# Redesigning a nanobody against an Asl1-like glycosyl hydrolase, mutation by mutation

The target is the Asl1-like glycosyl hydrolase catalytic domain-containing protein from the Pseudomonas syringae group.

Target sequence: MARCLLHSVPGHEPGRDPRIDYLAFHWYDYGLSGMLDRLSKYGKPFWVTEFANWHALDDGMQIDSVEKQKQQMADMVATLEQRADVFRYAWFTGRMNPDPHFSSLLNNEGQLTELGQYYLSLPHSE

Starting nanobody, numbered sequentially from its first residue: QVQLVESGGGLVQSGDSLRLSCTASGRTSDIHYMGWYRQAPGKRRELVADISKHGIPAYADSVKGRFTISRDNTKDTVYLQMNSLKPEDTAVYYCNAFDTYYPRAYWGKGTQVTVSS

A model of the two together, with the target as the first chain:
């Protein structure tokens, strides 16, 4: 099931700030591109403050291996990098135990997981 | 409504190669993932490989290094190159397409792959 938490993040210079309003949210399922398209009607850039894929339905699309989560990470990053209206994004999470969807970047010893190494290898814009 | 048509199955010997293809038709604009599942007699249907519109694949561990998935978005077609085939690869192979905009899976009728020793 998708989790989406929307809120506006205003600019921080008091009294005379140009307002920098972002739609900030979390996303934990397939369908990121469709959700961003539907939210575009509000005319604000996006800050995807947490994302991964935790799809657990037994429909053949469940995320139950590191290979699937690597695919999801790369695909969602590609989706976000293609869009001019995405300000920032951050993968969730550093460490998680238990980690049934293989979304941890760090293991219990604080070392990079296979996913964590993969994340560092992806192309990013500055 | 999306229809999927597979081709390329058959009977081959161990060590041979096959190439499967699957073409989607109908309302295909929101199909994000295309791929292949397989089902051997007495087994559950399992993912073999899929690939996103961005060209990012995922493979089952049992086929990594031997199978390659690719996709031509201009033809709404997905391909599975199956090298170094083994008798345990024998199954009905089903094309799958997943619409992530309006989440729904579509399935082909399947094509038989038989690998004799």
């Amino acid at each position: 099931m998708a989790r989406c938490l929307l809120h506006s993040v205003p600019g921080h210079e008091p009294g005379r700030d140009p307002r920098i309003d972002y739609l900030a949210f979390h996303w934990y399922d397939y369908g990121l591109s469709g959700m961003l398209d539907r939210l575009s009607k509000y005319g604000k850039p996006f800050w995807v403050t947490e994302f991964a894929n935790w799809h657990a339905l037994d429909d053949g699309m469940q995320i139950d291996s590191v290979e699937k989560q690597k695919q999801q990470m790369a695909d969602m990053v590609a989706t976000l990098e293609q869009r001019a209206d995405v300000f920032r994004y951050a993968w969730f999470t550093g460490r998680m135990n238990p980690d049934p969807h293989f979304s941890s970047l760090l293991n219990n010893e604080g070392q990079l997981t296979e996913l964590g190494q993969y994340y560092l290898s992806l192309p990013h814009s500055e | 409504q999306v229809q999927l048509v597979e081709s390329g199955g058959g009977l081959v010997q161990s060590g041979d190669s096959l190439r499967l293809s699957c073409t989607a038709s109908g309302r295909t604009s929101d199909i994000h993932y295309m791929g292949w599942y397989r089902q051997a007699p007495g087994k559950r249907r399992e993912l073999v490989a899929d690939i996103s519109k961005h060209g990012i694949p995922a493979y089952a561990d049992s086929v990594k290094g031997r199978f390659t998935i690719s996709r031509d978005n201009t033809k709404d077609t997905v391909y599975l190159q199956m090298n170094s085939l083994k008798p345990e690869d024998t199954a009905v192979y089903y094309c799958n397409a997943f619409d992530t905009y309006y989440p729904r899976a579509y399935w082909g009728k399947g094509t038989q792959v038989t690998v004799s020793s």

Every structure and every binding effect described here was computed, not measured at the bench.

## P57I, A58L and Y101T

The first candidate changes three residues of the starting nanobody. In CDR2, Pro57 only grazes target residues Glu67 and Gln71, while its neighbor Ala58 packs against Glu67, Lys68 and Gln71. In CDR3, Tyr101 rests on the target's Gly34 and Asp37.

Do P57I, A58L and Y101T together weaken or strengthen the nanobody's predicted grip on the target?

Result: They weaken it, according to the prediction, so the starting design remains the current lead. The model finds no reliable placement for the three new side chains. Y101T does remove a large aromatic ring, which may cost contact area, but the three effects can't be separated.

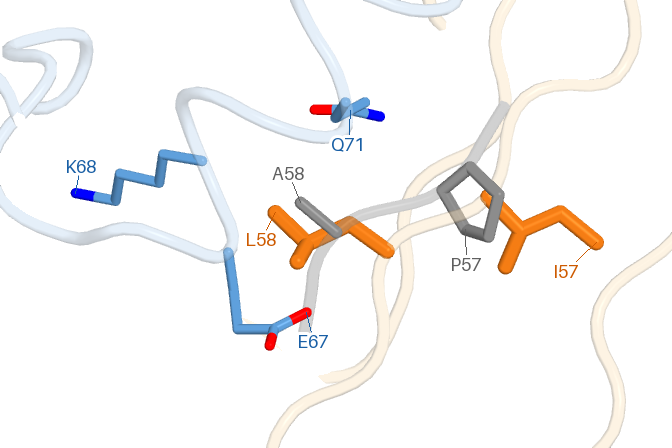
Close-up of P57I and A58L near target residues Glu67, Lys68 and Gln71, with the old side chains in gray, the new ones in orange and the target in blue. These views use one predicted model apiece and draw its polar contacts as dashes; a bond that most other predictions lack is treated as absent in the text.

## Y33M, I51T and I56L

This candidate also starts from the original design. Tyr33 in CDR1 packs on the target's Tyr30 and Gln71 and hydrogen-bonds to Gln72 and Asp75. In CDR2, Ile51 lightly brushes Gln71. Ile56 packs on Gln71, Ala74 and Asp75, and its backbone hydrogen-bonds to Gln71.

Would Y33M, I51T and I56L be predicted to hurt or help binding to the target?

Result: They hurt it, in the model's estimate, and the lead is unchanged. Again the new side chains have no trustworthy pose. Methionine can't form the hydrogen bonds that tyrosine's hydroxyl makes possible, which is a plausible part of the loss, though the other two mutations may share in it.

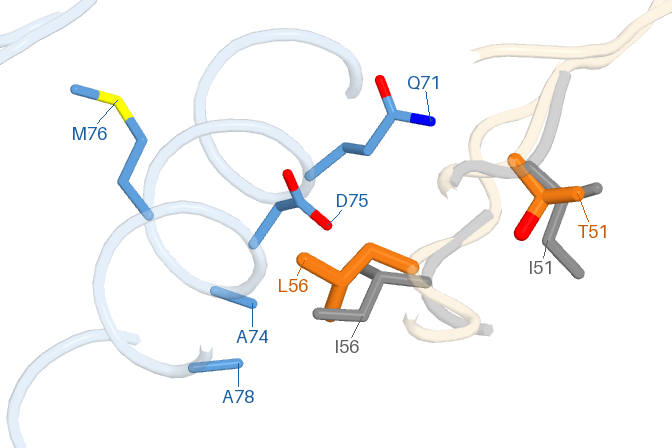
Close-up of I51T and I56L, laid onto the earlier design's pose, near target residues Gln71, Ala74, Asp75, Met76 and Ala78.

## H32F and I56R

His32 in CDR1 packs on the target's Asp75 and hydrogen-bonds to it. Ile56, still in place in the lead, holds its nonpolar side chain against Gln71, Ala74 and Asp75. This candidate puts phenylalanine at the first position and a long, positively charged arginine at the second.

Should we expect H32F and I56R to boost binding?

Result: No, a decline is predicted, and the starting design stays in the lead. No dependable pose emerges for either new residue. Phenylalanine has no polar group with which to replace histidine's hydrogen bond to Asp75, which may contribute. How much each mutation matters is unknown.

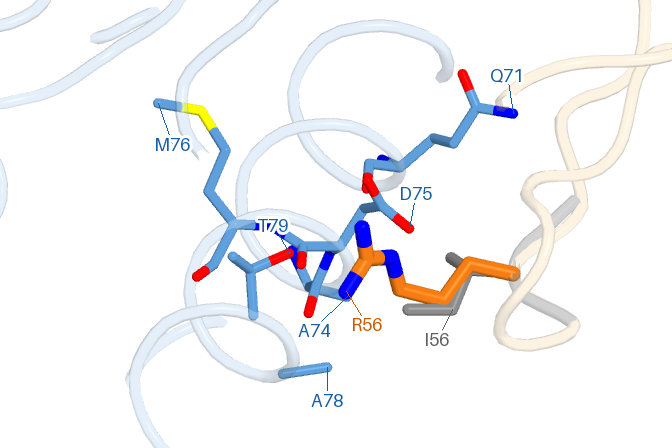
Close-up of I56R, laid onto the earlier design's pose, near target residues Gln71, Ala74, Asp75, Met76, Ala78 and Thr79.

## H54N and F98Y

His54 in CDR2 hydrogen-bonds to the target's Asp75 and Gln82 and packs on Ala78 and Thr79. Phe98 in CDR3 packs on Tyr30 and Met61. The candidate gives the first position a smaller polar side chain and adds a hydroxyl to the ring at the second.

Do H54N and F98Y weaken or strengthen the predicted grip?

Result: They strengthen it, by a large predicted margin, and this candidate becomes the current lead. Asn54 hydrogen-bonds to Asp75 and Thr79, while Tyr98 keeps the packing on Tyr30 and Met61. These contacts don't account for so large a gain, nor do they show which mutation drives it.

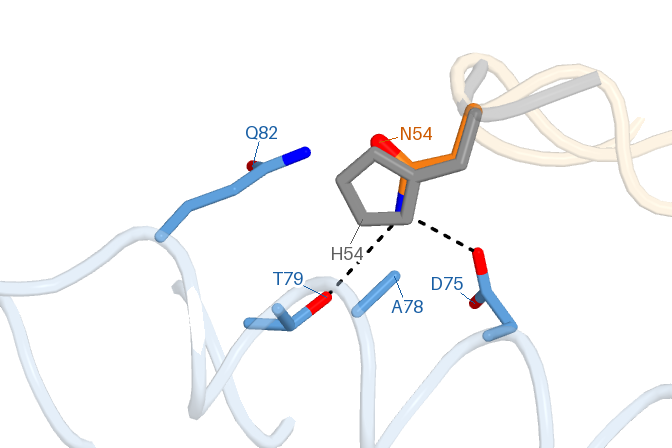
Close-up of H54N near target residues Asp75, Ala78, Thr79 and Gln82.

## D50K

Asp50 in CDR2 forms a salt bridge with the target's Lys68. It also hydrogen-bonds to Gln71 through both its side chain and its backbone. The mutation swaps its negative charge for a positive one.

Is D50K predicted to hurt or help binding?

Result: It hurts, the model predicts, and the lead stands. Lys50 keeps only the backbone hydrogen bond to Gln71. The likely reason is charge: a lysine here can't pair with the target's Lys68 and would tend to repel it.

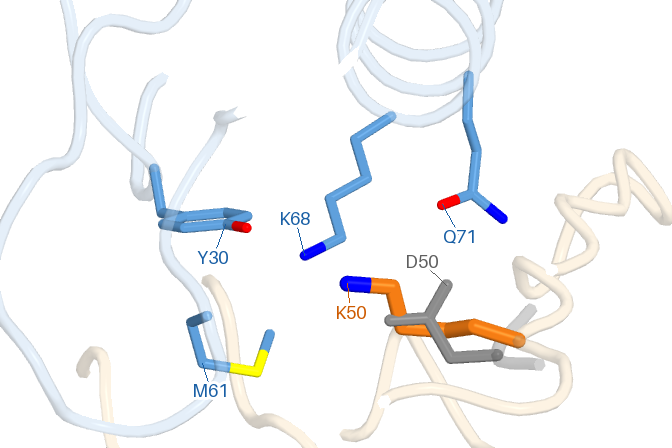
Close-up of D50K near target residues Tyr30, Met61, Lys68 and Gln71.

## I56V and Y98V

Ile56 still packs on the target's Gln71, Ala74 and Asp75, with its backbone bonded to Gln71. Tyr98, now part of the lead, packs on Tyr30 and Met61. Both become valine: a slight trim at position 56, and the loss of a whole aromatic ring at position 98.

Should we expect I56V and Y98V to boost binding?

Result: No, a steep decline is predicted, and the lead is kept. Neither valine is placed with any confidence. Losing the ring at position 98 probably sacrifices packing surface, but this pair can't show how the damage is divided.

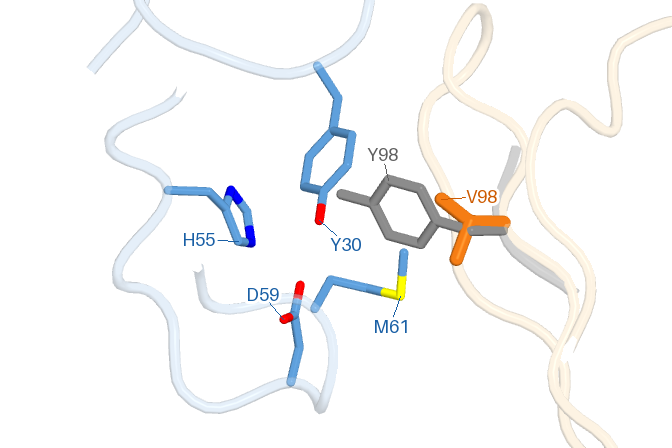
Close-up of Y98V, laid onto the earlier design's pose, near target residues Tyr30, His55, Asp59 and Met61.

## A58T

Here position 58 in CDR2 changes alone. In the current lead, Ala58 packs on the target's Lys68 and Gln71. Threonine is somewhat larger and carries a polar hydroxyl.

Does A58T weaken or strengthen the nanobody's predicted grip?

Result: It weakens it, and the predicted drop is large, so Ala58 stays in the lead. The model offers no reliable position for Thr58. The added polarity may suit this spot poorly, but without a clear pose that remains a tentative reading.

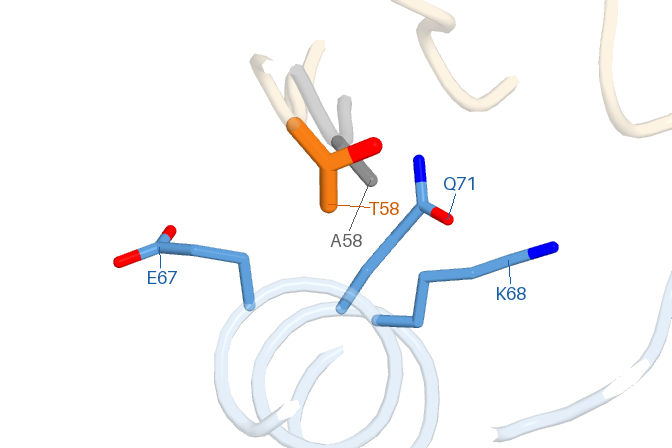
Close-up of A58T near target residues Glu67, Lys68 and Gln71.

## N96S, P103R and R104K

All three mutations fall in CDR3. Asn96 makes only slight contact with the target's Met61, and neither Pro103 nor Arg104 holds a steady contact with the target. The main chemical change is at position 103, where proline gives way to a long, positively charged side chain.

Are N96S, P103R and R104K predicted to hurt or help binding?

Result: They help, by the model's reckoning, and the candidate becomes the new lead. Arg103 now packs on the target's Asp29, an attractive pairing of opposite charges. Ser96 and Lys104 have no steady target contact. Arg103 is therefore the likeliest contributor, though it was not tested apart from the others.

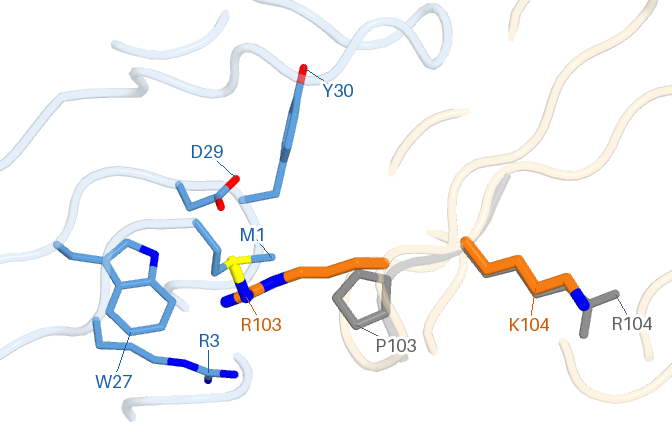
Close-up of P103R and R104K near target residues Met1, Arg3, Trp27, Asp29 and Tyr30.

## Y33A

Tyr33 in CDR1 packs on the target's Tyr30, Met61 and Gln71 and hydrogen-bonds to Gln72 and Asp75. Alanine removes nearly all of that side chain, and this time nothing else changes.

Should we expect Y33A to boost binding?

Result: No, a sharp decline is predicted, and Tyr33 stays in the lead. Ala33 merely grazes Met61. Elsewhere, His32 gains packing on Tyr30 and Thr100 on Gly31, but Arg44 loses its salt bridge with Asp58 and Tyr101 its packing on Arg38. The simplest explanation is that alanine is too small and nonpolar to replace tyrosine's packing and hydrogen bonds.

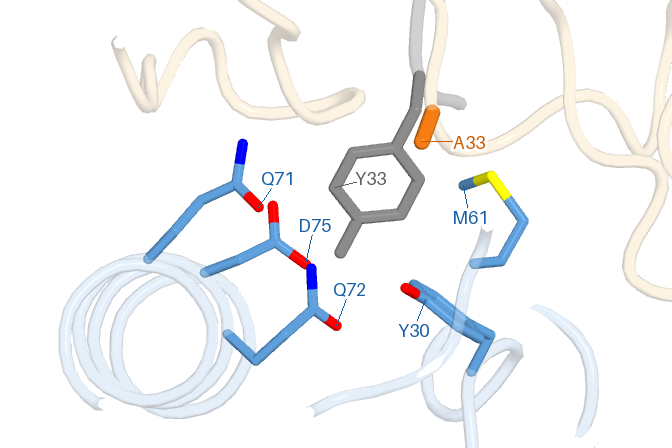
Close-up of Y33A near target residues Tyr30, Met61, Gln71, Gln72 and Asp75.

## A58L

Position 58 comes up again by itself. In the current lead, Ala58 packs on the target's Gln71. Leucine is larger and, like alanine, nonpolar.

Does A58L weaken or strengthen the predicted grip?

Result: It strengthens it, the model predicts, and the candidate takes over as lead. Leu58 packs on Glu67, Lys68 and Gln71. The gain comes despite losses elsewhere: Tyr33 no longer packs on Met61, and Tyr37 gives up its contacts with Gly60. Leucine's greater nonpolar surface is the probable benefit. The same mutation sat in the weaker first candidate, but with two companions and in a different background.

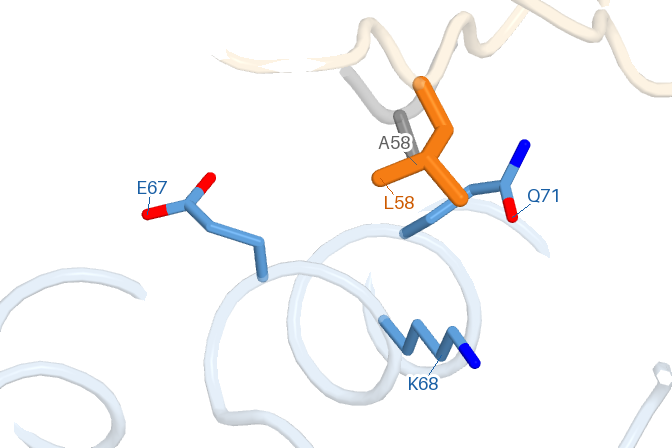
Close-up of A58L near target residues Glu67, Lys68 and Gln71.

## R103K

In the current lead, Arg103 packs on the target's Asp29, forms a salt bridge with it and hydrogen-bonds to the backbone of Tyr30. Lysine keeps the positive charge but has a different end group.

Is R103K predicted to hurt or help binding?

Result: Neither; predicted binding is about the same, and the lead retains Arg103. Lys103 packs on Tyr30 and no longer shows the salt bridge with Asp29. The contact list alone would suggest a loss, so the retained positive charge and the new packing may be compensating.

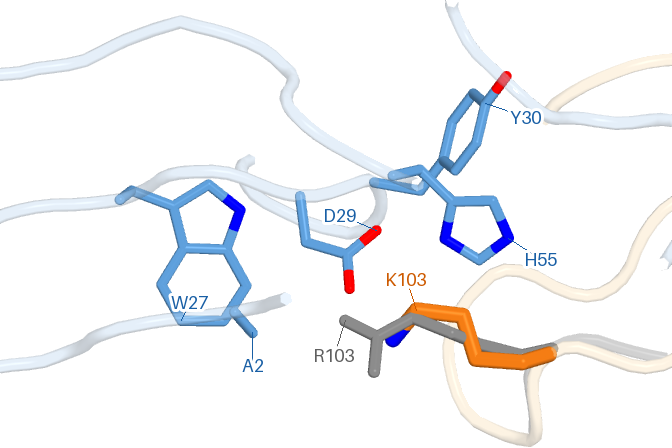
Close-up of R103K near target residues Ala2, Trp27, Asp29, Tyr30 and His55.

## Y102D

Tyr102 sits in CDR3 beside Arg103 but has no steady contact with the target. The mutation replaces a large aromatic side chain with a small, negatively charged one.

Should we expect Y102D to boost binding?

Result: No, essentially no change is predicted, and the lead stays as it is. Asp102 doesn't hold a steady target contact either. That fits a position whose side chain plays little direct part in the interface.

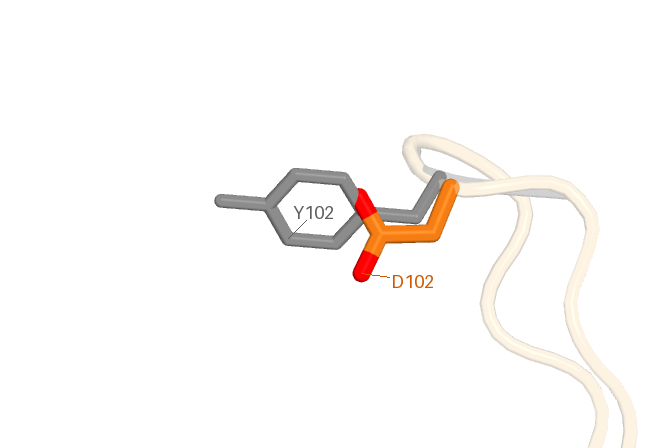
Close-up of Y102D, with no target residue close enough to be drawn.

## N54F and P57F

Asn54 in CDR2 hydrogen-bonds to the side chains of the target's Asp75 and Thr79 and to the backbone of Asp75, and it packs on Ala78. Pro57 has only marginal contact with Gln71. Both become phenylalanine.

Do N54F and P57F weaken or strengthen the predicted grip?

Result: They weaken it, with a large predicted loss, and the lead is retained. Phe54 packs on Asp75, Ala78, Thr79 and Gln82 but makes no hydrogen bonds, and Phe57 still only skims Gln71. Lys64 also loses its salt bridge with Glu67, and Ser52 its packing on Asp75, while Tyr37 gains a hydrogen bond to Gly60's backbone. More packing at position 54 apparently doesn't repay the lost polar contacts, though P57F may add to the harm.

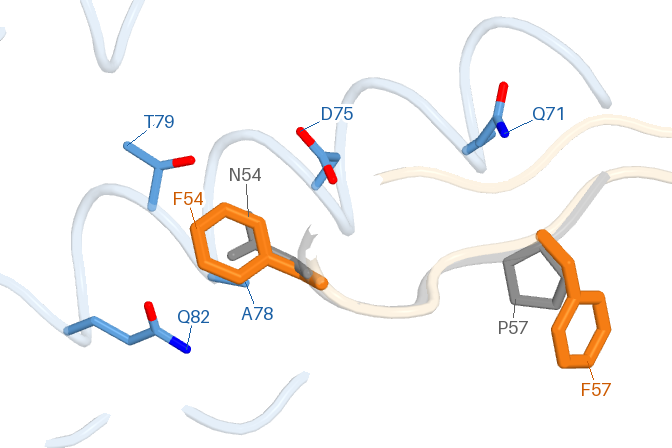
Close-up of N54F and P57F near target residues Gln71, Asp75, Ala78, Thr79 and Gln82.

## Y33S and R103H

Tyr33 packs on the target's Tyr30 and Gln71 and hydrogen-bonds to Gln72 and Asp75. Arg103 holds Asp29 through packing and a salt bridge, and also bonds to Tyr30's backbone. Serine is small and polar; histidine is shorter than arginine and often uncharged.

Are Y33S and R103H predicted to hurt or help binding?

Result: They hurt it, in the model's view, so the lead carries on unchanged. Ser33 has only a faint contact with Met61, and His103 with Asp29. His32 shifts its packing from Asp75 to Tyr30 and loses its hydrogen bond, and the Lys64 salt bridge with Glu67 disappears. Asn54 gains contacts with Asp75. Serine's small size probably matters, but the share due to R103H is unclear.

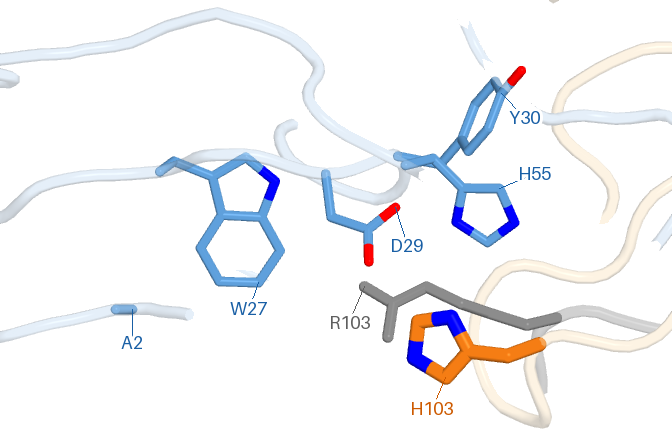
Close-up of R103H near target residues Ala2, Trp27, Asp29, Tyr30 and His55.

## Y33H, N54F and L58V

The same Tyr33 contacts are at stake here, together with Asn54's hydrogen bonds to Asp75 and Thr79 and Leu58's packing on Glu67, Lys68 and Gln71. Histidine keeps a ring with polar atoms, phenylalanine is nonpolar, and valine is a smaller relative of leucine.

Should we expect Y33H, N54F and L58V to boost binding?

Result: No, a large decline is predicted, and the lead holds. His33 packs on Tyr30 and Met61 and bonds to Gln72, but not to Asp75. Phe54 packs on Asp75, Ala78 and Gln82 without hydrogen bonds, and Val58 matches leucine's contacts. His32 also loses its contacts with Asp75. Weaker polar contact with Asp75 is a reasonable suspect, but the mutations can't be judged separately.

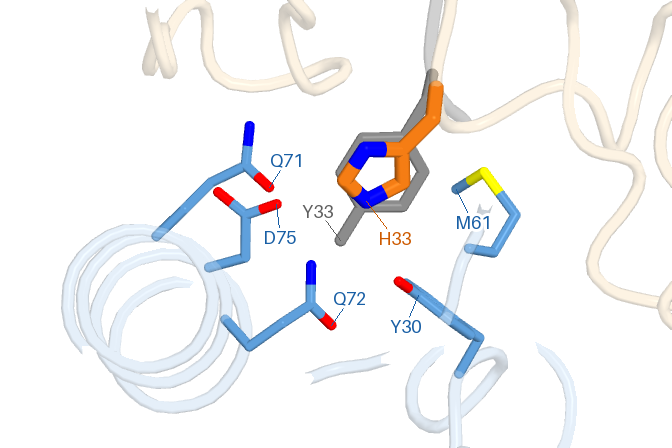
Close-up of Y33H near target residues Tyr30, Met61, Gln71, Gln72 and Asp75.

## The final design

The best predicted design is the lead that A58L produced. Relative to the start it carries H54N, A58L, N96S, F98Y, P103R and R104K, and its predicted binding is far better.

Final nanobody: QVQLVESGGGLVQSGDSLRLSCTASGRTSDIHYMGWYRQAPGKRRELVADISKNGIPLYADSVKGRFTISRDNTKDTVYLQMNSLKPEDTAVYYCSAYDTYYRKAYWGKGTQVTVSS

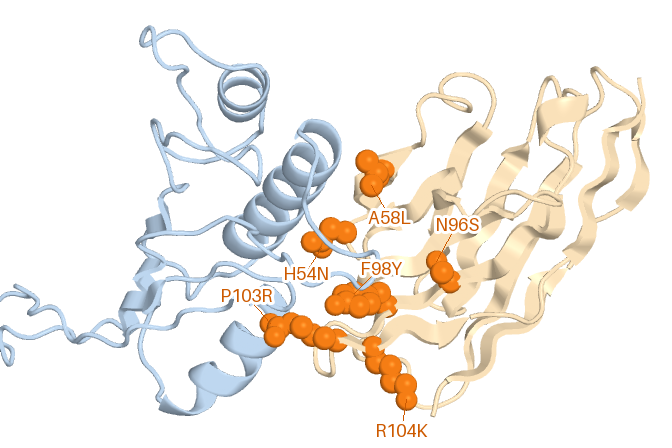
The whole final complex, with the target in pale blue, the binder in pale orange and the side chains that differ from the start as orange spheres.

## What this target wants from a binder

The predictions favor a polar, well-filled contact around the target's Asp75, Gln71 and Gln72. Tyrosine at position 33 is the clearest requirement: alanine alone is costly, and methionine, serine and histidine all appear in weaker candidates, though always with other mutations. Asparagine is favored at position 54, where it hydrogen-bonds to Asp75 and Thr79. Phenylalanine there accompanies two large losses, never on its own.

Around Glu67 and Lys68, position 58 favors leucine and disfavors threonine; valine remains unresolved. Position 50 favors a negative charge, since lysine alone weakens predicted binding. Isoleucine is the safe choice at position 56, because leucine, arginine and valine each featured in a losing combination.

In CDR3, an aromatic residue at position 98 suits Tyr30 and Met61, though its replacement by valine was tested only alongside I56V. Near Asp29, position 103 accepts arginine or lysine about equally, so a positive charge seems to matter more than the exact side chain. Position 102 tolerates a drastic change and offers little leverage.

What to avoid, then, is a positive charge facing Lys68, a small side chain in place of Tyr33, and a trade of hydrogen bonds near Asp75 for greasy bulk.